The target is BWZ07_01872, a UPF0125 family protein from Pseudomonadota, and the sequence used here may be just one domain of it. The site combines a helical surface with neighboring loops, offering a mix of leucines, polar side chains and exposed backbone.

Target sequence: MSDSRNLQVEVVYALPDRVWRVPLVLASGSTVGDAVAASGLLDRLEDLANKPLDCGVFSQACSLNRVLQDGDRVEIYRPLLCDPKEVRRERAKR

The starting binder is a 125-residue nanobody: QVQLVESGGGSVQAGGSLRLSCAASGSTDNLAAMGWFRQAPGKEREGVAALRIYGPSTYYANSVKGRFTVSLDNAKNTVYLQMNSLKPEDTALYYCAATKYYPKNLYNPELYEYWGQGTQVTVSA

Predicted structure:
């Protein structure tokens, strides 16, 4: 029987020429958003800062509150590059 | 769209406590951060306390550290602000804010998309 208290999952962020993979052990009941946060990628990668967080599991888009299953691979999607609201916000922060 | 409704404001003597609540409704599935801002008359709006919806990251303004605690309910759509040891300087209109953007700086109001109407907190000496 599998141990329902812990999940083994992986968070992936891929660019055309590079991929980050972060294996994680999380408590049962953890969500997609919990995995992404625990991966540390949001704080390490400038591409992801101050942008909407879009994710999927096995190539299907999902919400951050989706409950994970053991063996899930969470994929962070590459964010849109041209967002007029984002440009204004970055400029206002200087 | 997300709607935010604050409650729990009021008047209290210095040294007292209040607990603010902010319920989010609508399309809340992808909110990334929620928090509390305040504005006293004649002053700029400032970040008070905020958290990322996912993960352990929190922010507290230096003036409230040790006295205020921000927290989130189990459903992740209601944020609370427990305010202890209140001072007259804490008197302000307190706003709840939320965003689906992953804010690098939790205290920056420019990254928050959704705002409540505010609840008044008044602390008398």
């Amino acid at each position: 029987m599998s141990d329902s208290r812990n999940l083994q999952v992986e968070v992936v962020y891929a660019l055309p020429d590079r991929v980050w993979r972060v294996p994680l052990v999380l408590a049962s009941g953890s969500t997609v958003g919990d995995a992404v946060a625990a991966s540390g990628l949001l704080d390490r990668l400038e591409d992801l800062a101050n942008k909407p967080l879009d994710c999927g599991v096995f190539s299907q888009a999902c919400s951050l509150n989706r409950v994970l299953q053991d063996g899930d691979r969470v994929e962070i999607y590459r964010p849109l590059l041209c967002d007029p609201k984002e440009v204004r916000r970055e400029r206002a922060k200087r | 769209q997300v709607q935010l409704v604050e409650s729990g404001g009021g008047s209290v003597q210095a040294g007292g406590s209040l607990r603010l609540s902010c319920a989010a409704s609508g399309s809340t599935d992808n909110l990334a951060a929620m928090g509390w801002f305040r504005q006293a008359p004649g002053k700029e709006r400032e970040g008070v306390a905020a958290l990322r919806i996912y993960g352990p990251s929190t922010y507290y303004a230096n003036s409230v550290k040790g006295r205020f605690t921000v927290s989130l309910d189990n459903a992740k759509n209601t944020v609370y602000l427990q305010m202890n040891s209140l001072k007259p300087e804490d008197t302000a209109l307190y706003y709840c804010a939320a965003t689906k953007y992953y804010p690098k700086n939790l205290y920056n109001p420019e990254l928050y998309e959704y705002w409540g109407q505010g609840t008044q907190v008044t602390v008398s000496a």

Numbering runs sequentially along each chain, with no antibody scheme. Everything here is computational: the structures are models, and each outcome is judged from a predicted interface without any assay.

At the start, the nanobody's CDR1 (D29, N30) meets the target's S63–N65 loop, and Y54 in CDR2 lies on target G33, D34 and L64. CDR3 (Y101, Y102, K104, L111) covers target L42, D43 and the A49–P52 loop. Each step makes replacements in the best nanobody so far, which I'll call the template, and is compared with it.

The first step is L31F/Y54D/Y101E. L31 only grazes target L64, Y54 adds to its packing a hydrogen bond to the backbone of target N65, and Y101 rests on target N50, K51 and P52. The predicted effect is unfavorable for binding. The model cannot place the variant reliably, so there are no new contacts to read. An aspartate near target D34 could be repelled, but the blame can't be pinned on any one replacement.

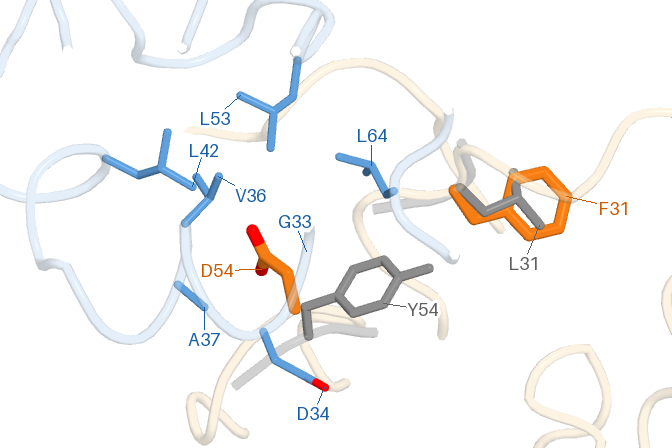
Y54D and L31F laid onto the earlier pose near target G33, D34 and L64, with old side chains in gray, new ones in orange and target residues in blue. The close-ups each come from a single predicted structure, whose polar contacts are dashed; the discussion ignores those that don't recur across predictions.

Next is G55A/E113S. G55 brushes target D34 and A37, while E113 has no lasting contact. This gives a worse predicted binder, with no trustworthy pose. The added methyl may crowd the helix, or the loop may need glycine's flexibility, though E113S could also be responsible.

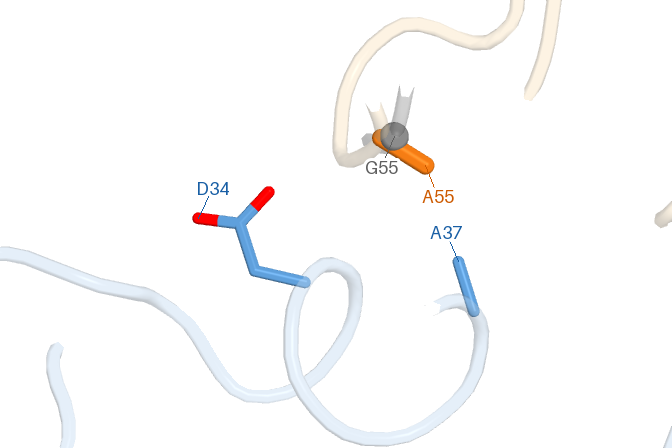
G55A beside target D34 and A37.

Y54F removes just the hydroxyl from the tyrosine lying on target G33, D34 and L64. Set against the template, its computed affinity comes out behind, and the docking is uncertain. Since the ring is kept, the hydroxyl seems to matter in this background, perhaps through its bond to the target's N65 backbone.

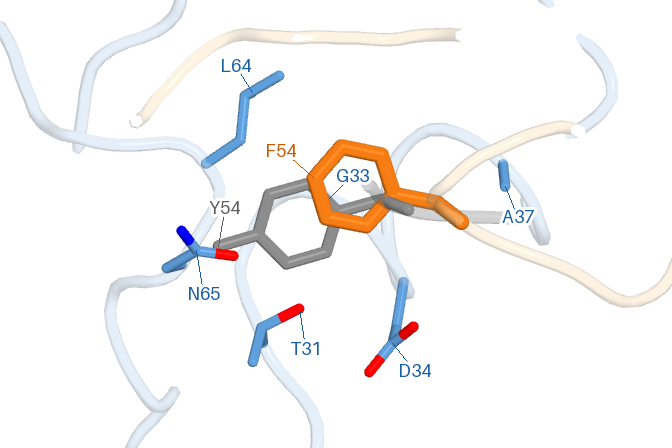
Y54F with target G33, D34, L64 and N65.

Y54W puts a larger aromatic on the same patch. The modelled effect on binding is unfavorable, and no dependable pose emerges. An indole can donate a hydrogen bond, but its shape and donor position differ from tyrosine's, which may be a poor match here.

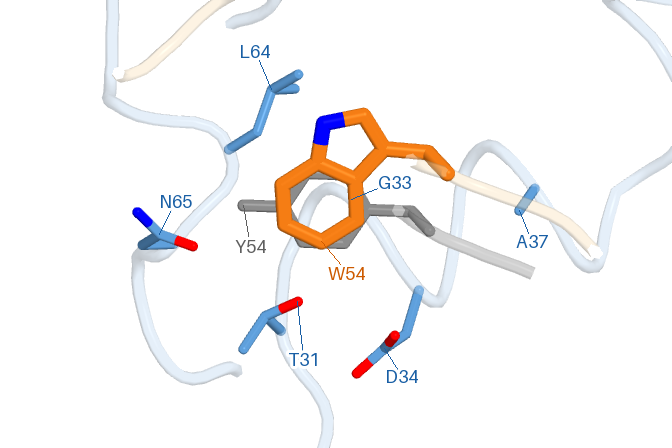
Y54W against target G33, D34, A37 and L64.

Y101F/L111Q changes the ring on target N50, K51 and P52 along with the leucine that also touches N50. The prediction is a worse binder. Without a reliable complex, I can't separate losing the hydroxyl from making position 111 polar.

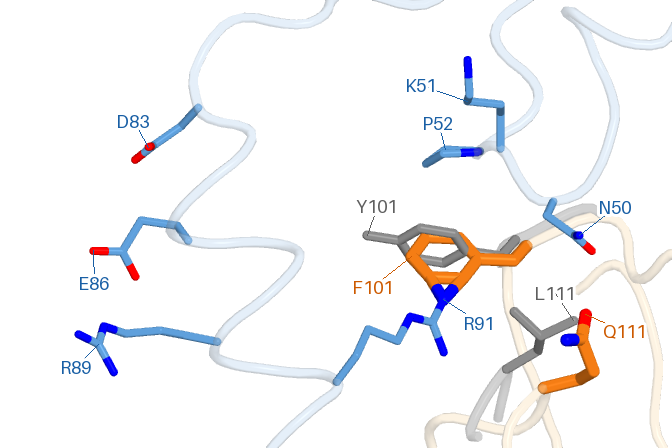
Y101F and L111Q around target N50, K51 and P52.

N30Q/Y54I/E110R lengthens an amide that hydrogen-bonds to the backbone of target L64, replaces the CDR2 tyrosine, and reverses a charge with no steady partner. Its expected affinity falls behind the template's, and its placement is unresolved. Glutamine may overreach, and branched isoleucine may cover the target G33 patch poorly, but neither is tested alone.

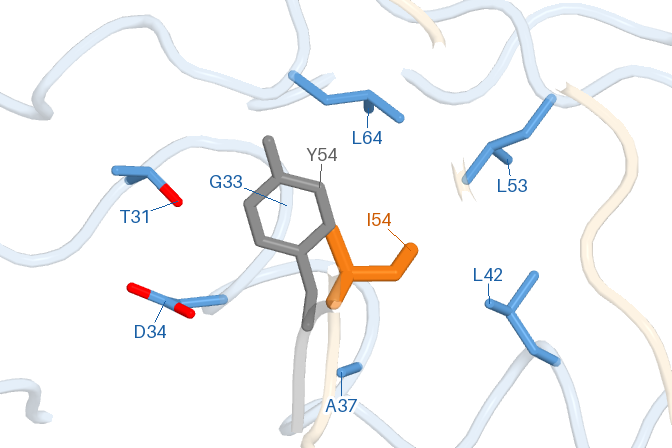
Y54I near target G33, D34, A37 and L64.

Y102L replaces a residue that packs on target L42, hydrogen-bonds to D43, and pairs backbone to backbone with N50 and K51. The computed effect is unfavorable for binding, with no convincing pose. Leucine could in principle keep the backbone bonds, so the likelier loss is the ring and its polar tip.

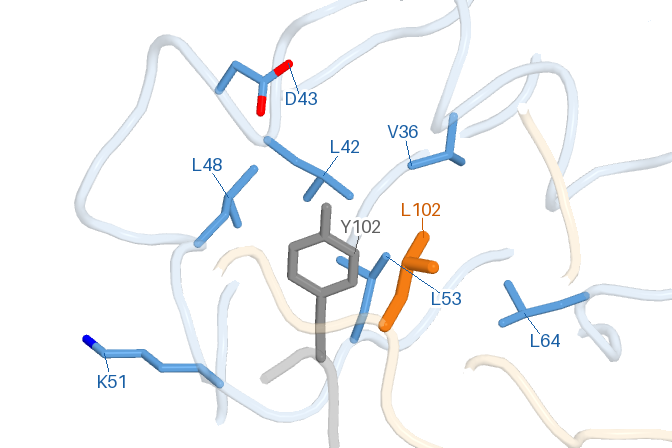
Y102L among target L42, D43, K51 and L53.

Y54H tries a smaller, polar ring where tyrosine covers target G33, D34 and L64. The model calls it a worse binder and settles on no firm pose. With phenylalanine and tryptophan also falling short, aromaticity alone looks insufficient, and tyrosine's particular shape and reach probably count.

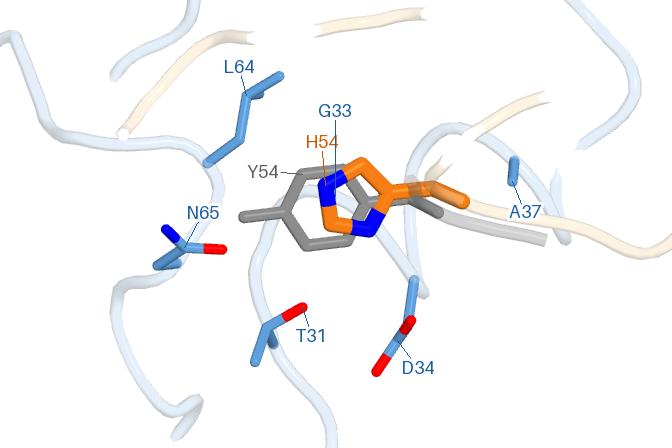
Y54H near target G33, D34, L64 and N65.

Y101N swaps the ring on target N50, K51 and P52 for a small amide. Its predicted affinity comes out ahead, and it becomes the template. N101 touches the same residues, so this polar loop apparently has no need for a large ring. Elsewhere, binder N30 now packs on target L64, while Y54 loses its bond to the target's N65 backbone. A small shift in seating may explain the gain, and that bond cannot be the whole story of Y54.

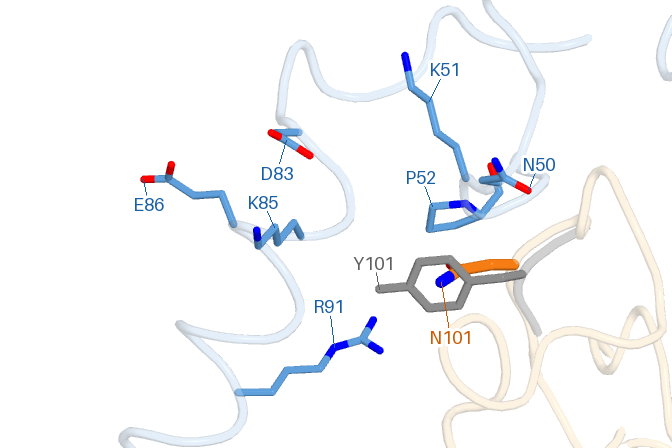
Y101N next to target N50, K51 and P52.

N30F/Y54S changes two residues that meet target L64: N30 packs on it and bonds to its backbone, and Y54 spans it and G33. The predicted effect is strongly unfavorable for binding, and no reliable pose remains. Phenylalanine cannot make the side-chain hydrogen bond and serine offers little surface, so both holds on L64 may go together.

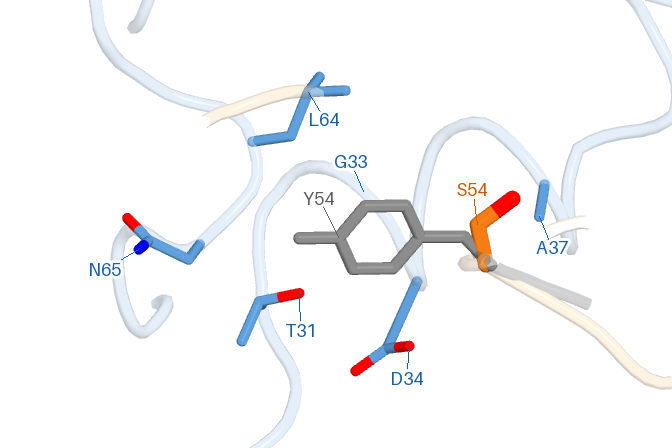
Y54S laid onto the earlier pose, with target G33, D34 and L64.

Y102V shortens the side chain that reaches target L42 and D43. The result is a much worse predicted binder that the model cannot dock with confidence. As with leucine, an aliphatic group seems unable to stand in for the ring, and valine's branching might also disturb the backbone pairing with target N50 and K51.

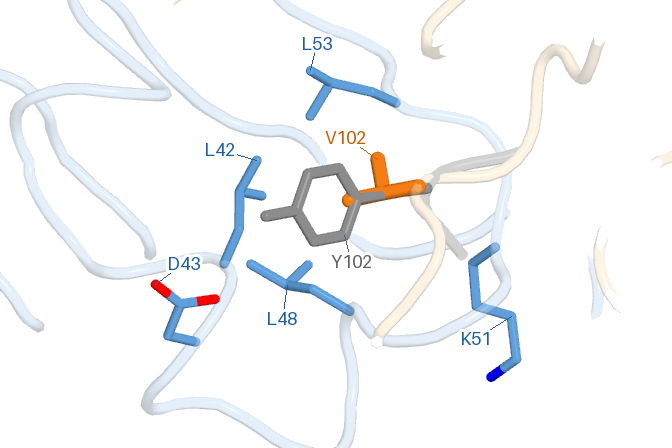
Y102V near target L42, D43 and K51.

N30K/Y102F/K104R alters the asparagine on target L64, the tyrosine on L42 and D43, and a lysine that in this template forms a salt bridge with target E46 and a backbone hydrogen bond to N50. The variant's modelled affinity trails the template's.

F102 keeps the L42 packing and backbone pairing but loses the bond to D43, and K30 leaves L64 for a salt bridge with target D54. R104 retains lysine's contacts, packs on target D43 and A49, and bonds to the backbone of L42, D43 and L45. Binder R52 also pairs with target D43. The losses at 30 and 102 plausibly outweigh these additions.

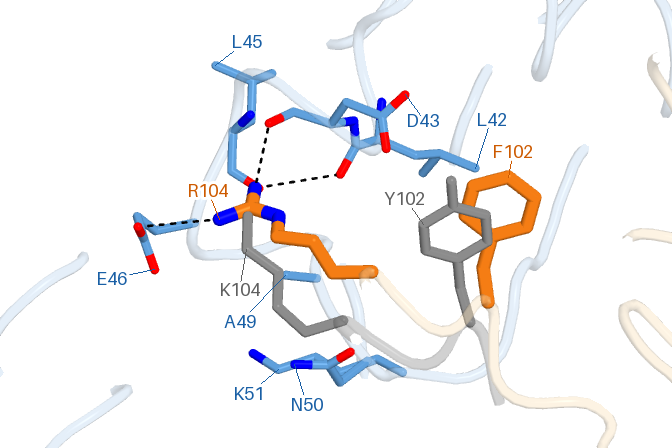
Y102F and K104R with target L42, D43, L45, E46 and N50.

In A32L/K100R, the alanine has no steady target contact and the lysine just skims target K51, P52 and L53. The computed effect is strongly favorable for binding, and both replacements are carried forward. L32 now packs on target L53 and L64, whereas R100 stays as peripheral as the lysine. Binder D29 picks up a hydrogen bond to target N65, and Y102 gains packing on D43. Burying leucine against leucines is the natural explanation, although the pair is never separated.

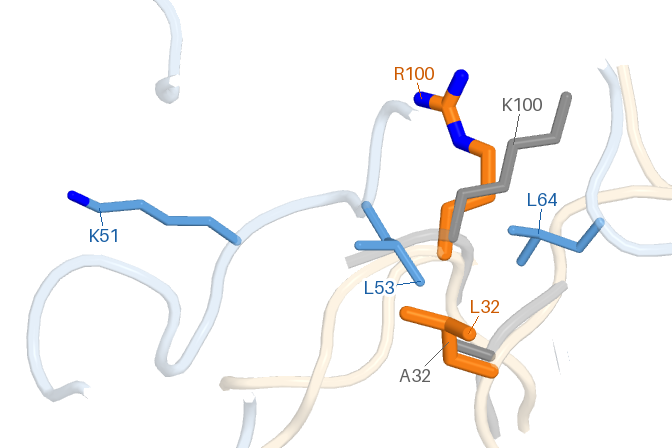
A32L and K100R beside target K51, L53 and L64.

P56G/K104R combines a proline that makes no stable contact with the lysine bridging to target E46. No change in binding is predicted, so the template stays. G56 remains off the target, while R104 again reaches the backbone of target L42, D43 and L45. The extra bonds may only repay the cost of desolvating arginine, or a looser CDR2 may offset them.

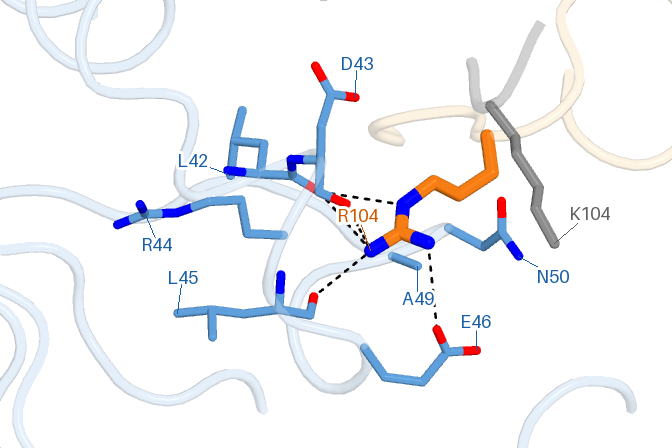
K104R among target L42, D43, L45 and E46.

N101W/K104R pairs that same replacement of the lysine on target E46 with a change to the asparagine on target N50 and K51. Its computed affinity comes out behind. W101 extends to target P52 and V87, and R104 makes its usual network. Given the previous step, tryptophan is the likelier culprit, which fits a preference for something small at 101 despite the added contact.

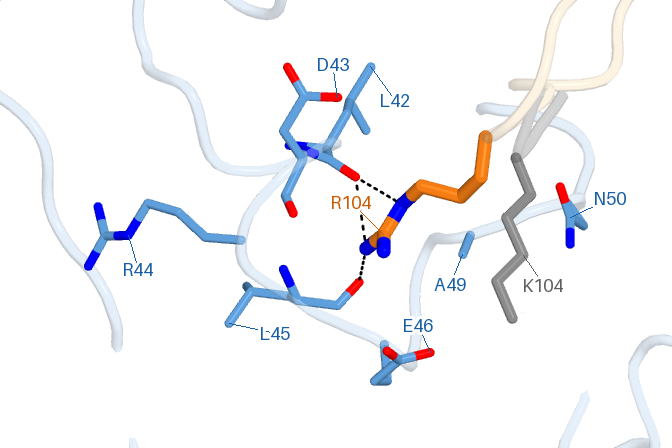
K104R with target L42, D43, L45 and E46, the old binder laid onto the new pose.

D29M/K104H replaces the aspartate that packs on target S63 and bonds to N65, plus the lysine paired with target E46. The predicted effect is about neutral for binding, and the template is kept. M29 barely reaches its loop, and binder N30 and L32 lose their hold on target L64. H104 gives up the salt bridge but packs on and hydrogen-bonds to target N50. That may compensate, though the contacts don't really explain an even result.

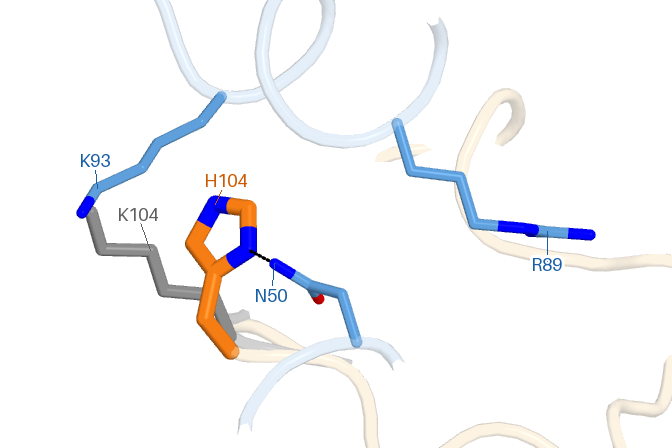
K104H near target N50, R89 and K93, the old binder laid onto the new pose.

P56G/K104R/Y107F revisits the proline and the lysine on target E46, adding a change to a CDR3 tyrosine that, like the proline, has no steady contact. This is a better predicted binder, and all three replacements enter the template. R104 shows the same network as before, and neither G56 nor F107 engages the target. Since P56G/K104R came out even, Y107F makes the difference in this background. Contacts offer no reason, but an effect on CDR3's conformation is possible.

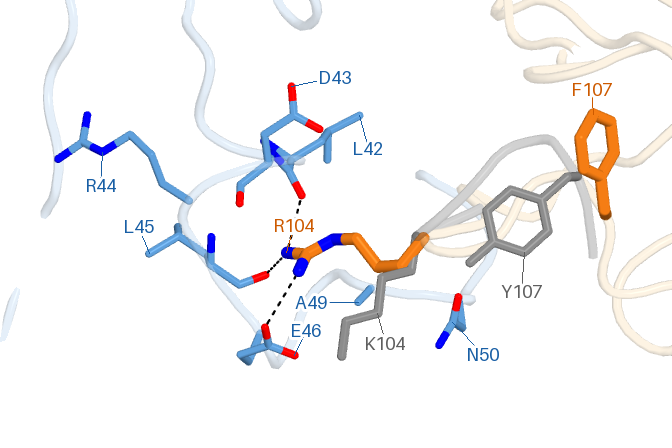
K104R and Y107F, with target L42, D43, L45 and E46.

D29S/R100K/F107Y shortens the aspartate on target S63 and N65 and reverts two residues, one skimming target K51–L53 and one out of contact. Against the template, the expected affinity comes out behind. S29 only brushes target L64, and K100 and Y107 remain as detached as their predecessors. Binder N30 loses its bond to the L64 backbone, L32 its packing on L64, and R104 its bond to the target's L42 backbone. CDR1 seems to loosen, but it does so in the neutral D29M/K104H too, so the reversions may well contribute.

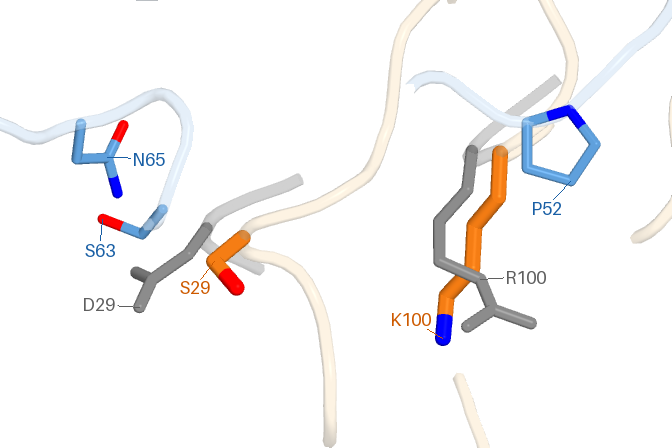
D29S and R100K near target P52, S63 and N65.

D29E lengthens the acid that packs on target S63 and N65 and hydrogen-bonds to N65. The model predicts essentially no change in binding, and D29 stays. E29 keeps only the S63 packing, which suggests that the N65 contact is worth little.

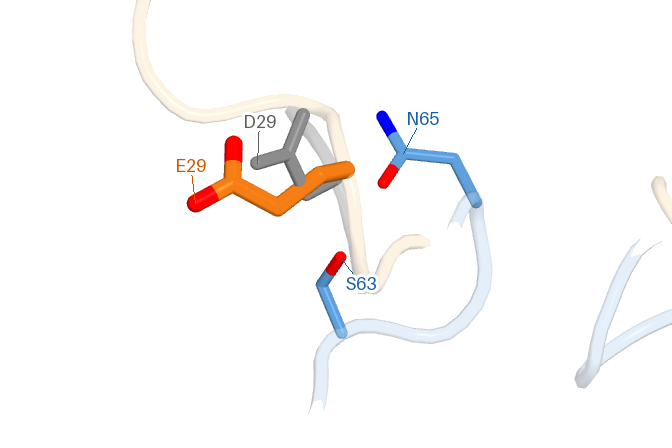
D29E beside target S63 and N65.

The best design overall is the template made by P56G/K104R/Y107F, which carries A32L/P56G/K100R/Y101N/K104R/Y107F relative to the start. It is predicted to bind far better than the starting nanobody, with a confidently modelled interface.

Final sequence: QVQLVESGGGSVQAGGSLRLSCAASGSTDNLLAMGWFRQAPGKEREGVAALRIYGGSTYYANSVKGRFTVSLDNAKNTVYLQMNSLKPEDTALYYCAATRNYPRNLFNPELYEYWGQGTQVTVSA

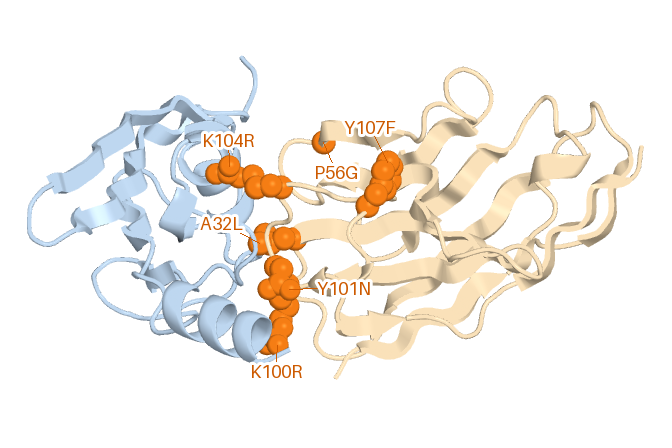
The whole final complex, with the target in pale blue, the binder in pale orange and side chains that differ from the start as orange spheres.

For this target, the predictions favor tyrosine at binder positions 54 and 102, the first lying on target G33, D34 and L64, the second reaching L42 and D43 while its backbone pairs with N50 and K51. They also favor a hydrophobic side chain such as leucine at 32 against target L53 and L64, and a small amide at 101 on the N50 loop. Asparagine at 30 suits the target's L64 backbone, though it is only ever changed in combination.

At 104, lysine or arginine pairs with target E46, and arginine's extra bonds bring no clear predicted gain of their own. Position 29 tolerates some change, and phenylalanine at 107 appears to help indirectly alongside G56 and R104. The predictions argue against other aromatics at 54, aliphatic residues at 102 and, less firmly, bulk at 101 or an alanine at 55.